The binder covered one flank of a β-sheet, along with the neighbouring loops, on a small ubiquitin-related modifier (SUMO) protein from the aphid Myzus persicae, annotated as 2-A-like isoform X1. Computation supplied both the structures and the verdicts on whether binding rose, fell or held steady; nothing was measured.

The target sequence was: MDVRVAPEPGSPITLTVMGPGEYCTQFRMKNTCQFKKLMIAYSNVTRLILESLRFQFEGDIINETDTPYSKNLSDGDMIKVFQPMD

The starting binder, a 125-residue nanobody, was: EVQLLESGGGLVQPGGSLRLSCAASGRTSSLIAMGWFRQAPGKGREFVATIHIIGGHTYYGDSVKGRFTISRDNSKNTAYLQMNSLRAEDTAVYYCAATTLTSIRVGDERSYQYWGQGTQVTVSS

This is the structural model for those sequences.
């Protein structure tokens, strides 16, 4: 059981997404919103192919149906993005 | 508009330490990151360090990793650069930089919208 206390559901959260080439983007979203929206937004901003991207938090794979709340993320947490084929 | 005011520059011997401060004022609530660049005579501007306002993630140029530490006091809108083990090669004008852009390349000066006037750091025996 993760002992960290999560914020209330529906709370706004700002997440830092760090990708290849030290390209860094911050996204603000509700903590109950699925990561699919963030992943699509990142793909659009970077023009990288969404299906080629892998999103991780603290080494764990983030699935598109996960939420910041379900993964116990806090304001300012970093999501790392990898592009294995590049 | 955001205004940046650097302080803490000066003359120091090799191996010494110096701490730079950058106070941000104006419309600071929209800032995403604050950082430092430096420029030695006859050279281009070099990335030194950056810190994200939210999350506190830090980034350093290769030439300063392990010697310099960037930090921030969120309550004062002030970023600090602790410079340890200073070398002659660190002699430069140090510029505070800041950005409101949510998407940046951390070490690219073109990502930063606001700049201070610079503070001179001189490392000499």
């Amino acid at each position: 059981m993760d002992v960290r206390v999560a914020p209330e559901p529906g709370s706004p959260i700002t997440l830092t997404v760090m990708g290849p080439g030290e390209y860094c983007t911050q996204f603000r979203m509700k903590n109950t919103c699925q990561f699919k929206k963030l992943m699509i937004a990142y793909s659009n901003v970077t023009r990288l192919i969404l299906e080629s991207l892998r999103f991780q938090f603290e080494g764990d794979i983030i699935n598109e149906t996960d939420t910041p709340y379900s993964k116990n993320l806090s304001d300012g947490d970093m999501i790392k993005v990898f592009q294995p084929m590049d | 508009e955001v205004q940046l005011l650097e302080s803490g520059g000066g003359l120091v011997q090799p191996g010494g330490s110096l701490r730079l401060s950058c106070a941000a004022s104006g419309r600071t609530s929209s800032l995403i990151a604050m950082g430092w660049f430096r420029q030695a005579p006859g050279k281009g501007r070099e990335f030194v360090a950056t810190i994200h306002i939210i999350g506190g993630h830090t980034y350093y140029g290769d030439s300063v990793k392990g010697r310099f530490t960037i930090s921030r006091d969120n309550s004062k809108n002030t970023a600090y650069l602790q410079m340890n083990s200073l070398r002659a090669e660190d002699t430069a004008v140090y510029y505070c930089a800041a950005t409101t852009l949510t998407s940046i390349r951390v070490g690219d000066e073109r990502s930063y919208q606001y700049w201070g006037q610079g503070t001179q750091v001189t490392v000499s025996s």

Numbering runs sequentially along each chain, without an antibody scheme. Initially, the binder's CDR3 loop lay along the target strand from Glu22 to Gln26, pairing with it backbone to backbone through Thr102, Ile104 and Val106. CDR2 covered the target's Thr14, Thr16, Met18, Gly76 and Met78, while Ile32 in CDR1 touched its Gln26. Each variant was built from the best design so far, called the working design.

The first variant combined Tyr59 to His in CDR2 with Ile104 to Phe in CDR3, and was predicted to grip the target more tightly. His59 kept the contact with the target's Met18 but lost Met78. Phe104 retained the backbone hydrogen bond to the target's Cys24 and added packing against it. A broad ring plausibly suits that sulfur-bearing residue, though neither substitution can take sole credit. Both were carried forward.

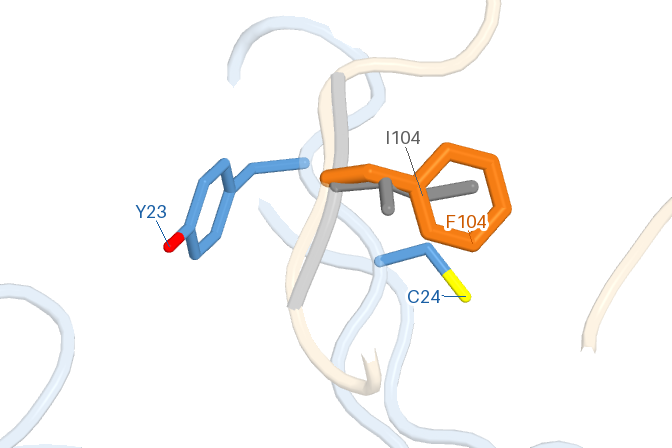
Ile104 to Phe beside Tyr23 and Cys24, with the old side chain gray, the new one orange and target residues blue. Here and below, any dashes link polar atoms that lie close in one sampled model; the text goes by what most predictions agree on, which may be fewer bonds.

With Ser103 to Tyr in CDR3, the binder was expected to bind less avidly than the working design. Serine had packed against the target's Tyr23 and hydrogen-bonded to Thr25. Tyrosine reached as far as Val45 and Thr46 but gave up that bond, suggesting that a short polar link mattered more than extra coverage.

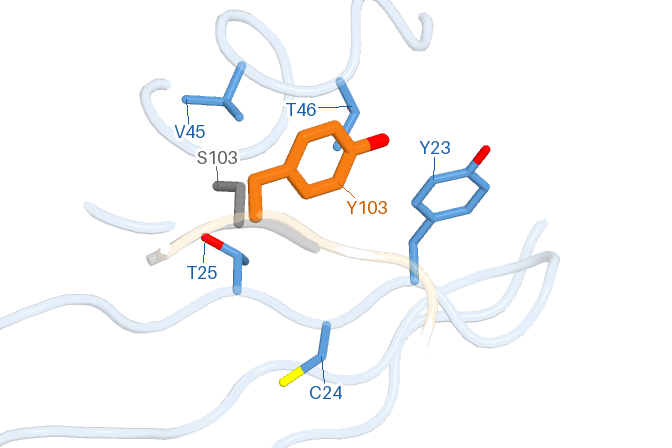
Ser103 to Tyr near the target's Tyr23, Thr25, Val45 and Thr46.

The His57 to Ile variant, altered in CDR2, was predicted to associate less readily. Isoleucine kept the packing on the target's Met78 and added Thr16, but its hydrocarbon side chain could not replace histidine's hydrogen bond to the Gly76 backbone. That loss was the likely cost.

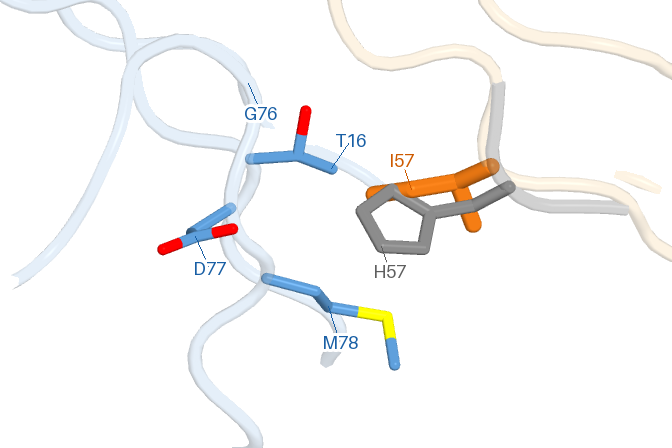
His57 to Ile near the target's Thr16, Gly76 and Met78.

Val106 to Phe, in CDR3, gave a tighter modelled grip. Valine had offered only a backbone hydrogen bond to the target's Glu22. Phenylalanine kept it and packed against Met18, Glu22 and Cys24, while the binder's Gly107 gained a backbone bond to Glu22. The ring apparently covered a partly nonpolar patch beyond valine's reach. This became the working design.

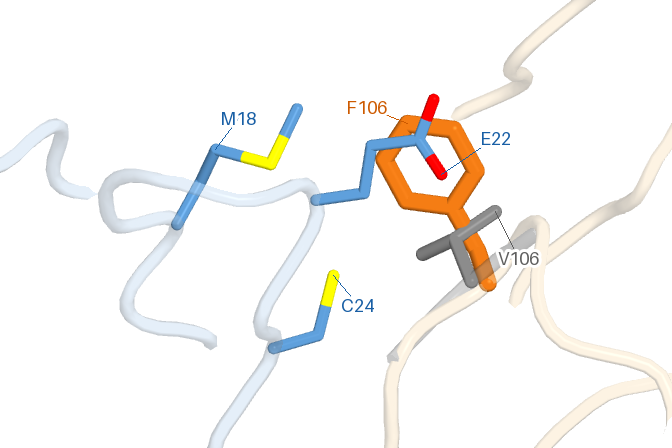
Val106 to Phe with the target's Met18, Glu22 and Cys24.

A binder carrying Ile32 to Leu in CDR1 and Ser103 to Leu was expected to bind far less avidly. Position 32 only grazed the target's Gln26 either way. Leu103 packed on Tyr23 and Val45 but lost the Thr25 hydrogen bond, and the binder's Thr102 traded its backbone pairing with Gln26 for a bond to Thr25. Disturbed strand pairing may explain the drop, although the substitutions were not separated.

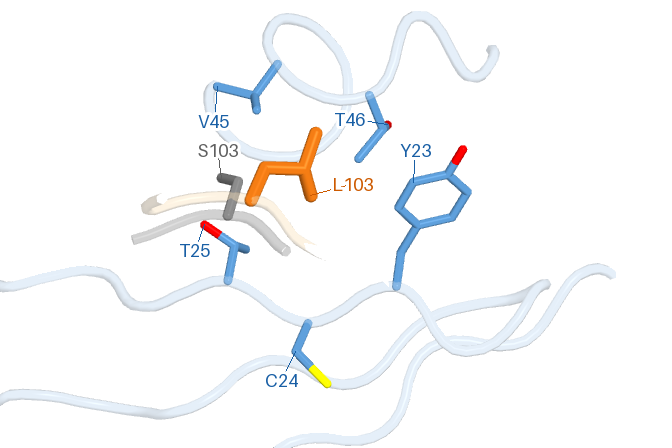
Ser103 to Leu near the target's Tyr23, Thr25 and Val45.

His52 to Phe, in CDR2, was predicted to make association less favorable. Histidine had rested on the target's Cys24, and phenylalanine spread onto Thr16 and Met18 as well. However, the binder's Gly107 lost its bond to Glu22. The larger ring may have fitted awkwardly despite touching more.

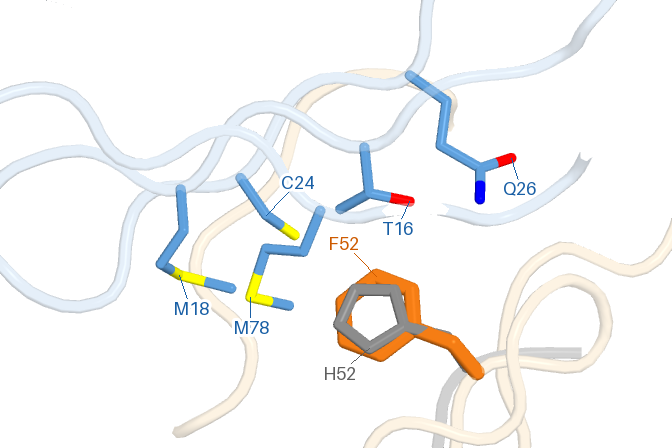
His52 to Phe near the target's Thr16, Met18 and Cys24.

Pairing Gly55 to Thr in CDR2 with Phe104 to Ile loosened the computed grip greatly. Thr55 packed on the target's Thr16 and Met78, where glycine had merely brushed Gly76. Ile104 kept its backbone bond to Cys24 but lost the packing, and the hydrogen bonds from the binder's His57 and Gly107 disappeared. Crowding in CDR2, removal of the ring, or both could have been responsible.

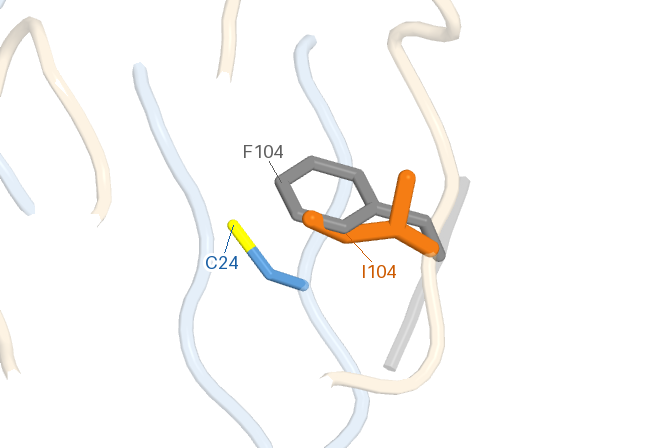
Phe104 to Ile beside the target's Cys24.

With Phe106 to Trp and Gly107 to Phe in CDR3, the binder was expected to bind far less avidly. Trp106 still touched the target's Met18 and Glu22 but no longer Cys24. Both positions lost their backbone bonds to Glu22, leaving Phe107 simply resting against it. Together, the bulky side chains probably displaced this end of the loop.

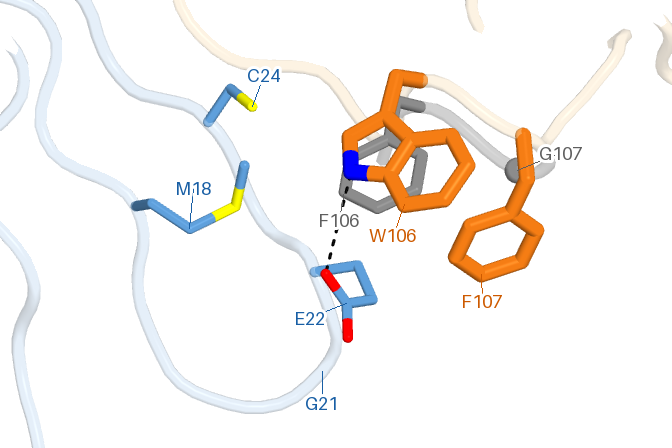
Phe106 to Trp and Gly107 to Phe near the target's Met18, Glu22 and Cys24.

The His57 to Trp variant was predicted to associate about as readily as the working design. Like histidine, tryptophan has a ring NH, and it preserved both the hydrogen bond to the target's Gly76 backbone and the packing on Met78. Set beside isoleucine, this suggested that the donor mattered more than size. His57 stayed.

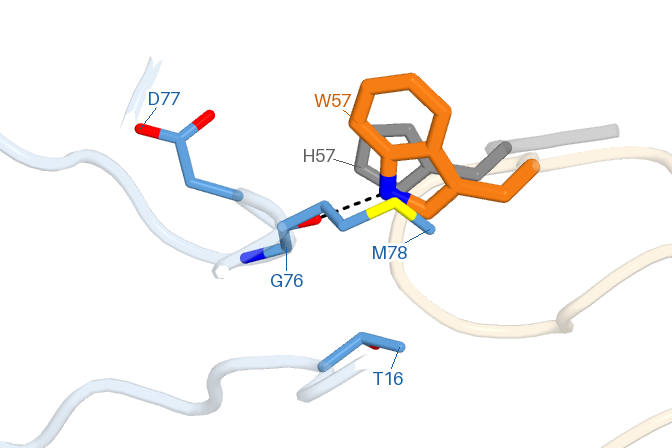
His57 to Trp near the target's Gly76 and Met78.

The His52 to Ser form had a weaker modelled grip. Serine lost the packing on the target's Cys24 and only skimmed Gln26, and new contacts elsewhere did not compensate. With phenylalanine also disfavored, histidine's intermediate size and polar ring seemed the better match.

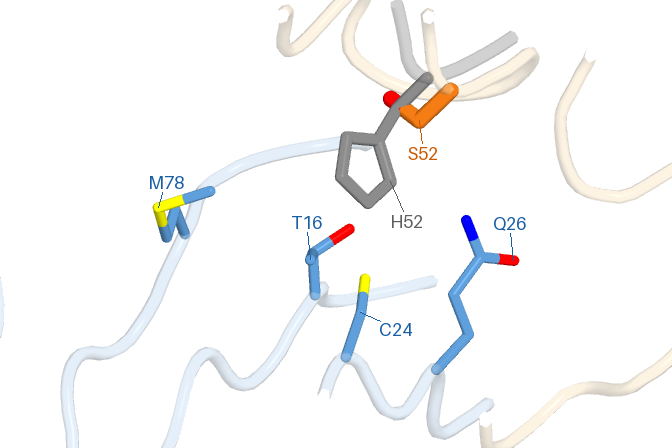
His52 to Ser near the target's Cys24 and Gln26.

With Ile54 to Leu in CDR2, the binder was expected to bind more avidly. Isoleucine had packed only on the target's Thr14, whereas leucine also reached Asp75 and Gly76. The binder's Ile32 settled against Gln26, His52 against Met78, and Ser103 gained a hydrogen bond to Tyr23. Moving the side-chain branch outward apparently improved the seating of the wider interface. Leu54 was carried forward.

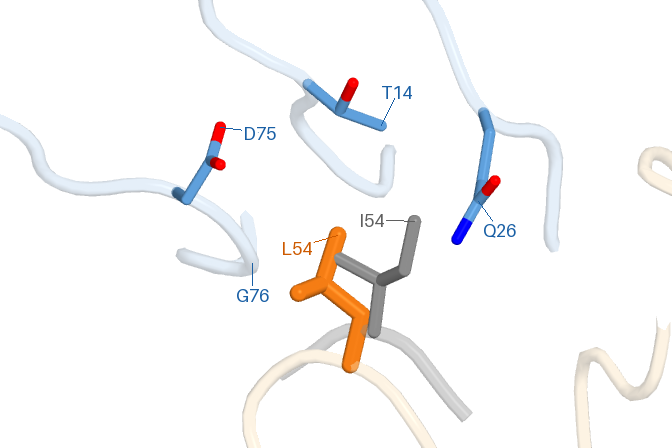
Ile54 to Leu with the target's Thr14, Asp75 and Gly76.

The variant with Leu54 to Tyr and His57 to Trp was predicted to associate less readily. Tyr54 kept leucine's contacts and hydrogen-bonded to the target's Asp75, while Trp57 kept histidine's and added Asp77. Yet the binder's Ile32 and His52 lost their packing on Gln26 and Met78, respectively. Trp57 alone had been tolerated earlier, so tyrosine, or the combined bulk, was the likelier problem.

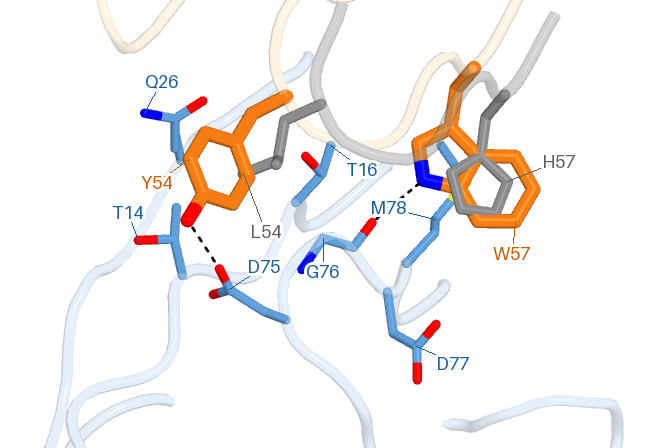
Leu54 to Tyr and His57 to Trp near the target's Thr14, Asp75, Gly76, Asp77 and Met78.

His52 to Phe, now alongside Leu54, loosened the computed grip. The ring covered the target's Thr16, Met18 and Cys24 but surrendered histidine's contact with Met78, and the binder's Ser103 lost its bond to Tyr23. As before, extra packing here coincided with a lost hydrogen bond in CDR3.

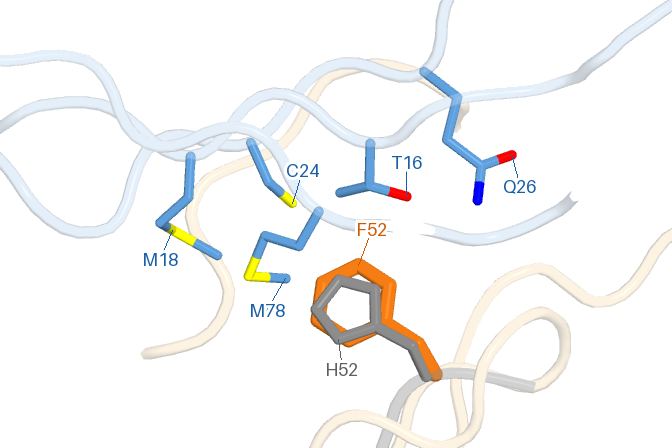
His52 to Phe near the target's Thr16, Met18, Cys24 and Met78.

A binder combining Ile32 to Thr with His52 to Phe was expected to bind less avidly. The smaller threonine scarcely reached the target's Gln26. Phe52 repeated its previous contact changes, the Ser103 bond to Tyr23 vanished again, and the binder's Phe106 left Cys24. Because Phe52 was unfavorable alone, threonine's own effect remained unclear.

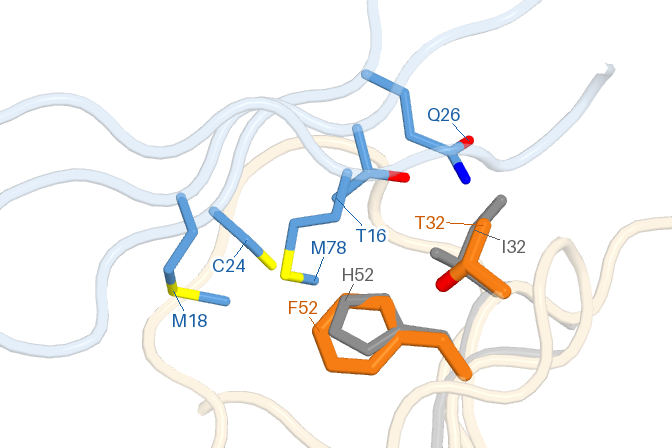
Ile32 to Thr and His52 to Phe near the target's Thr16, Met18, Cys24 and Gln26.

The Phe106 to Leu variant was predicted to associate less readily. Leucine touched the same target residues, Met18, Glu22 and Cys24, and kept the backbone pairing. However, the binder's Ser103 and Gly107 lost their bonds to Tyr23 and Glu22, respectively. A flat ring may have positioned the loop better than a branched chain.

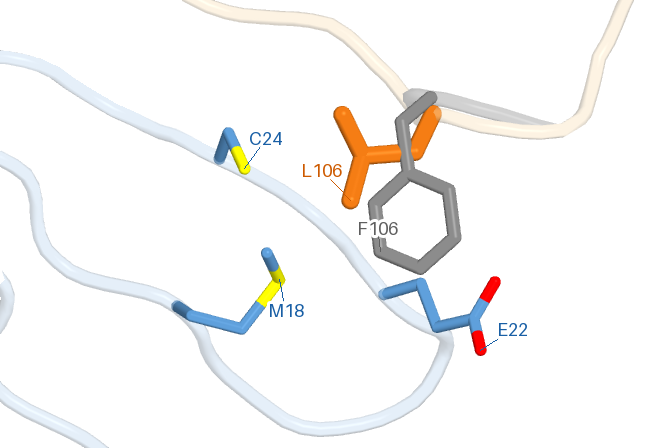
Phe106 to Leu with the target's Met18, Glu22 and Cys24.

Phe104 to Arg weakened the modelled grip. Arginine preserved both the packing and the backbone bond at the target's Cys24, so the local contacts did not explain the result. Elsewhere, the binder's His52 left Met78, and Ser103 lost its Tyr23 bond and Thr25 packing. A flexible, charged chain perhaps supported its neighbours less well.

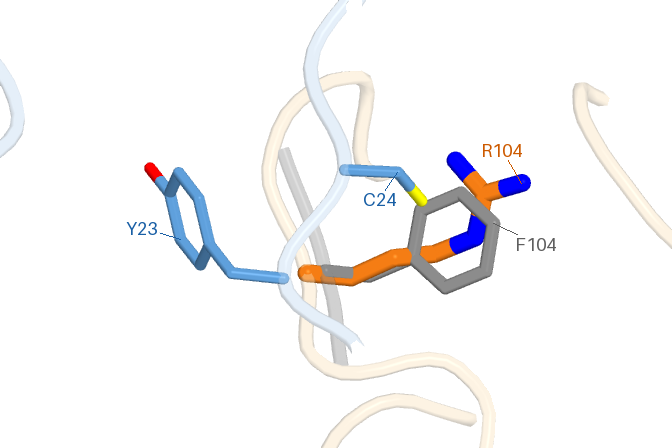
Phe104 to Arg beside the target's Tyr23 and Cys24.

With Phe106 to Met, the binder was expected to bind far less avidly. Methionine kept phenylalanine's contacts, but the hydrogen bonds lost with leucine disappeared here too, as did His52's packing on the target's Met78. Its flexibility may have been costly, although the contacts hardly accounted for so large a drop.

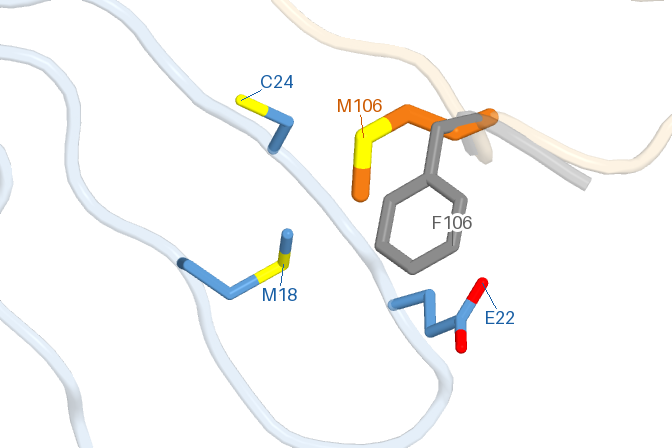
Phe106 to Met with the target's Met18, Glu22 and Cys24.

The best design overall carried Ile54 to Leu, Tyr59 to His, Ile104 to Phe and Val106 to Phe. It was predicted to bind far better than the starting nanobody, with a confidently modelled interface.

Its sequence was: EVQLLESGGGLVQPGGSLRLSCAASGRTSSLIAMGWFRQAPGKGREFVATIHILGGHTHYGDSVKGRFTISRDNSKNTAYLQMNSLRAEDTAVYYCAATTLTSFRFGDERSYQYWGQGTQVTVSS

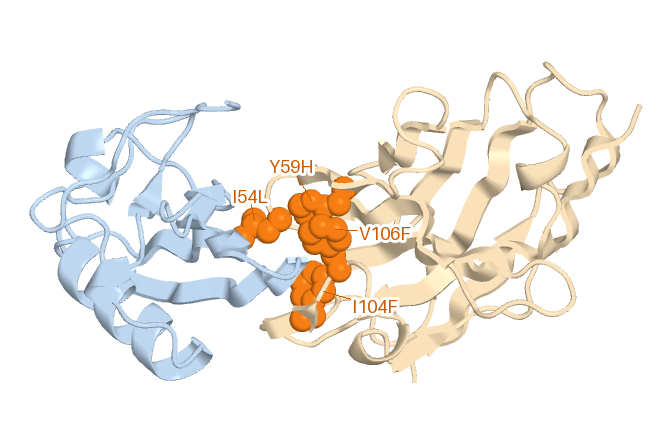
The final complex, with the target pale blue, the binder pale orange and side chains that differ from the start as orange spheres.

For this target, the predictions favor a CDR3 that pairs with the Glu22 to Gln26 strand through the backbone at binder positions 102, 104 and 106, with Arg105 bonding to the target's Gly21 and Gly107 to its Glu22. They favor phenylalanine at 106 over Met18 and Cys24, probably phenylalanine at 104, and a small hydroxyl at 103 for Tyr23 and Thr25. In CDR2, they favor histidine at 52, leucine at 54 between Thr14 and the Gly76 loop, and a ring hydrogen-bond donor at 57; His59 was retained but never tested alone. They argue against bulk at 103, phenylalanine or serine at 52, arginine at 104, aliphatic chains at 106, and enlarging 106 and 107 together. Above all, they warn against extra packing bought at the expense of the hydrogen bonds to the target's strand and loop.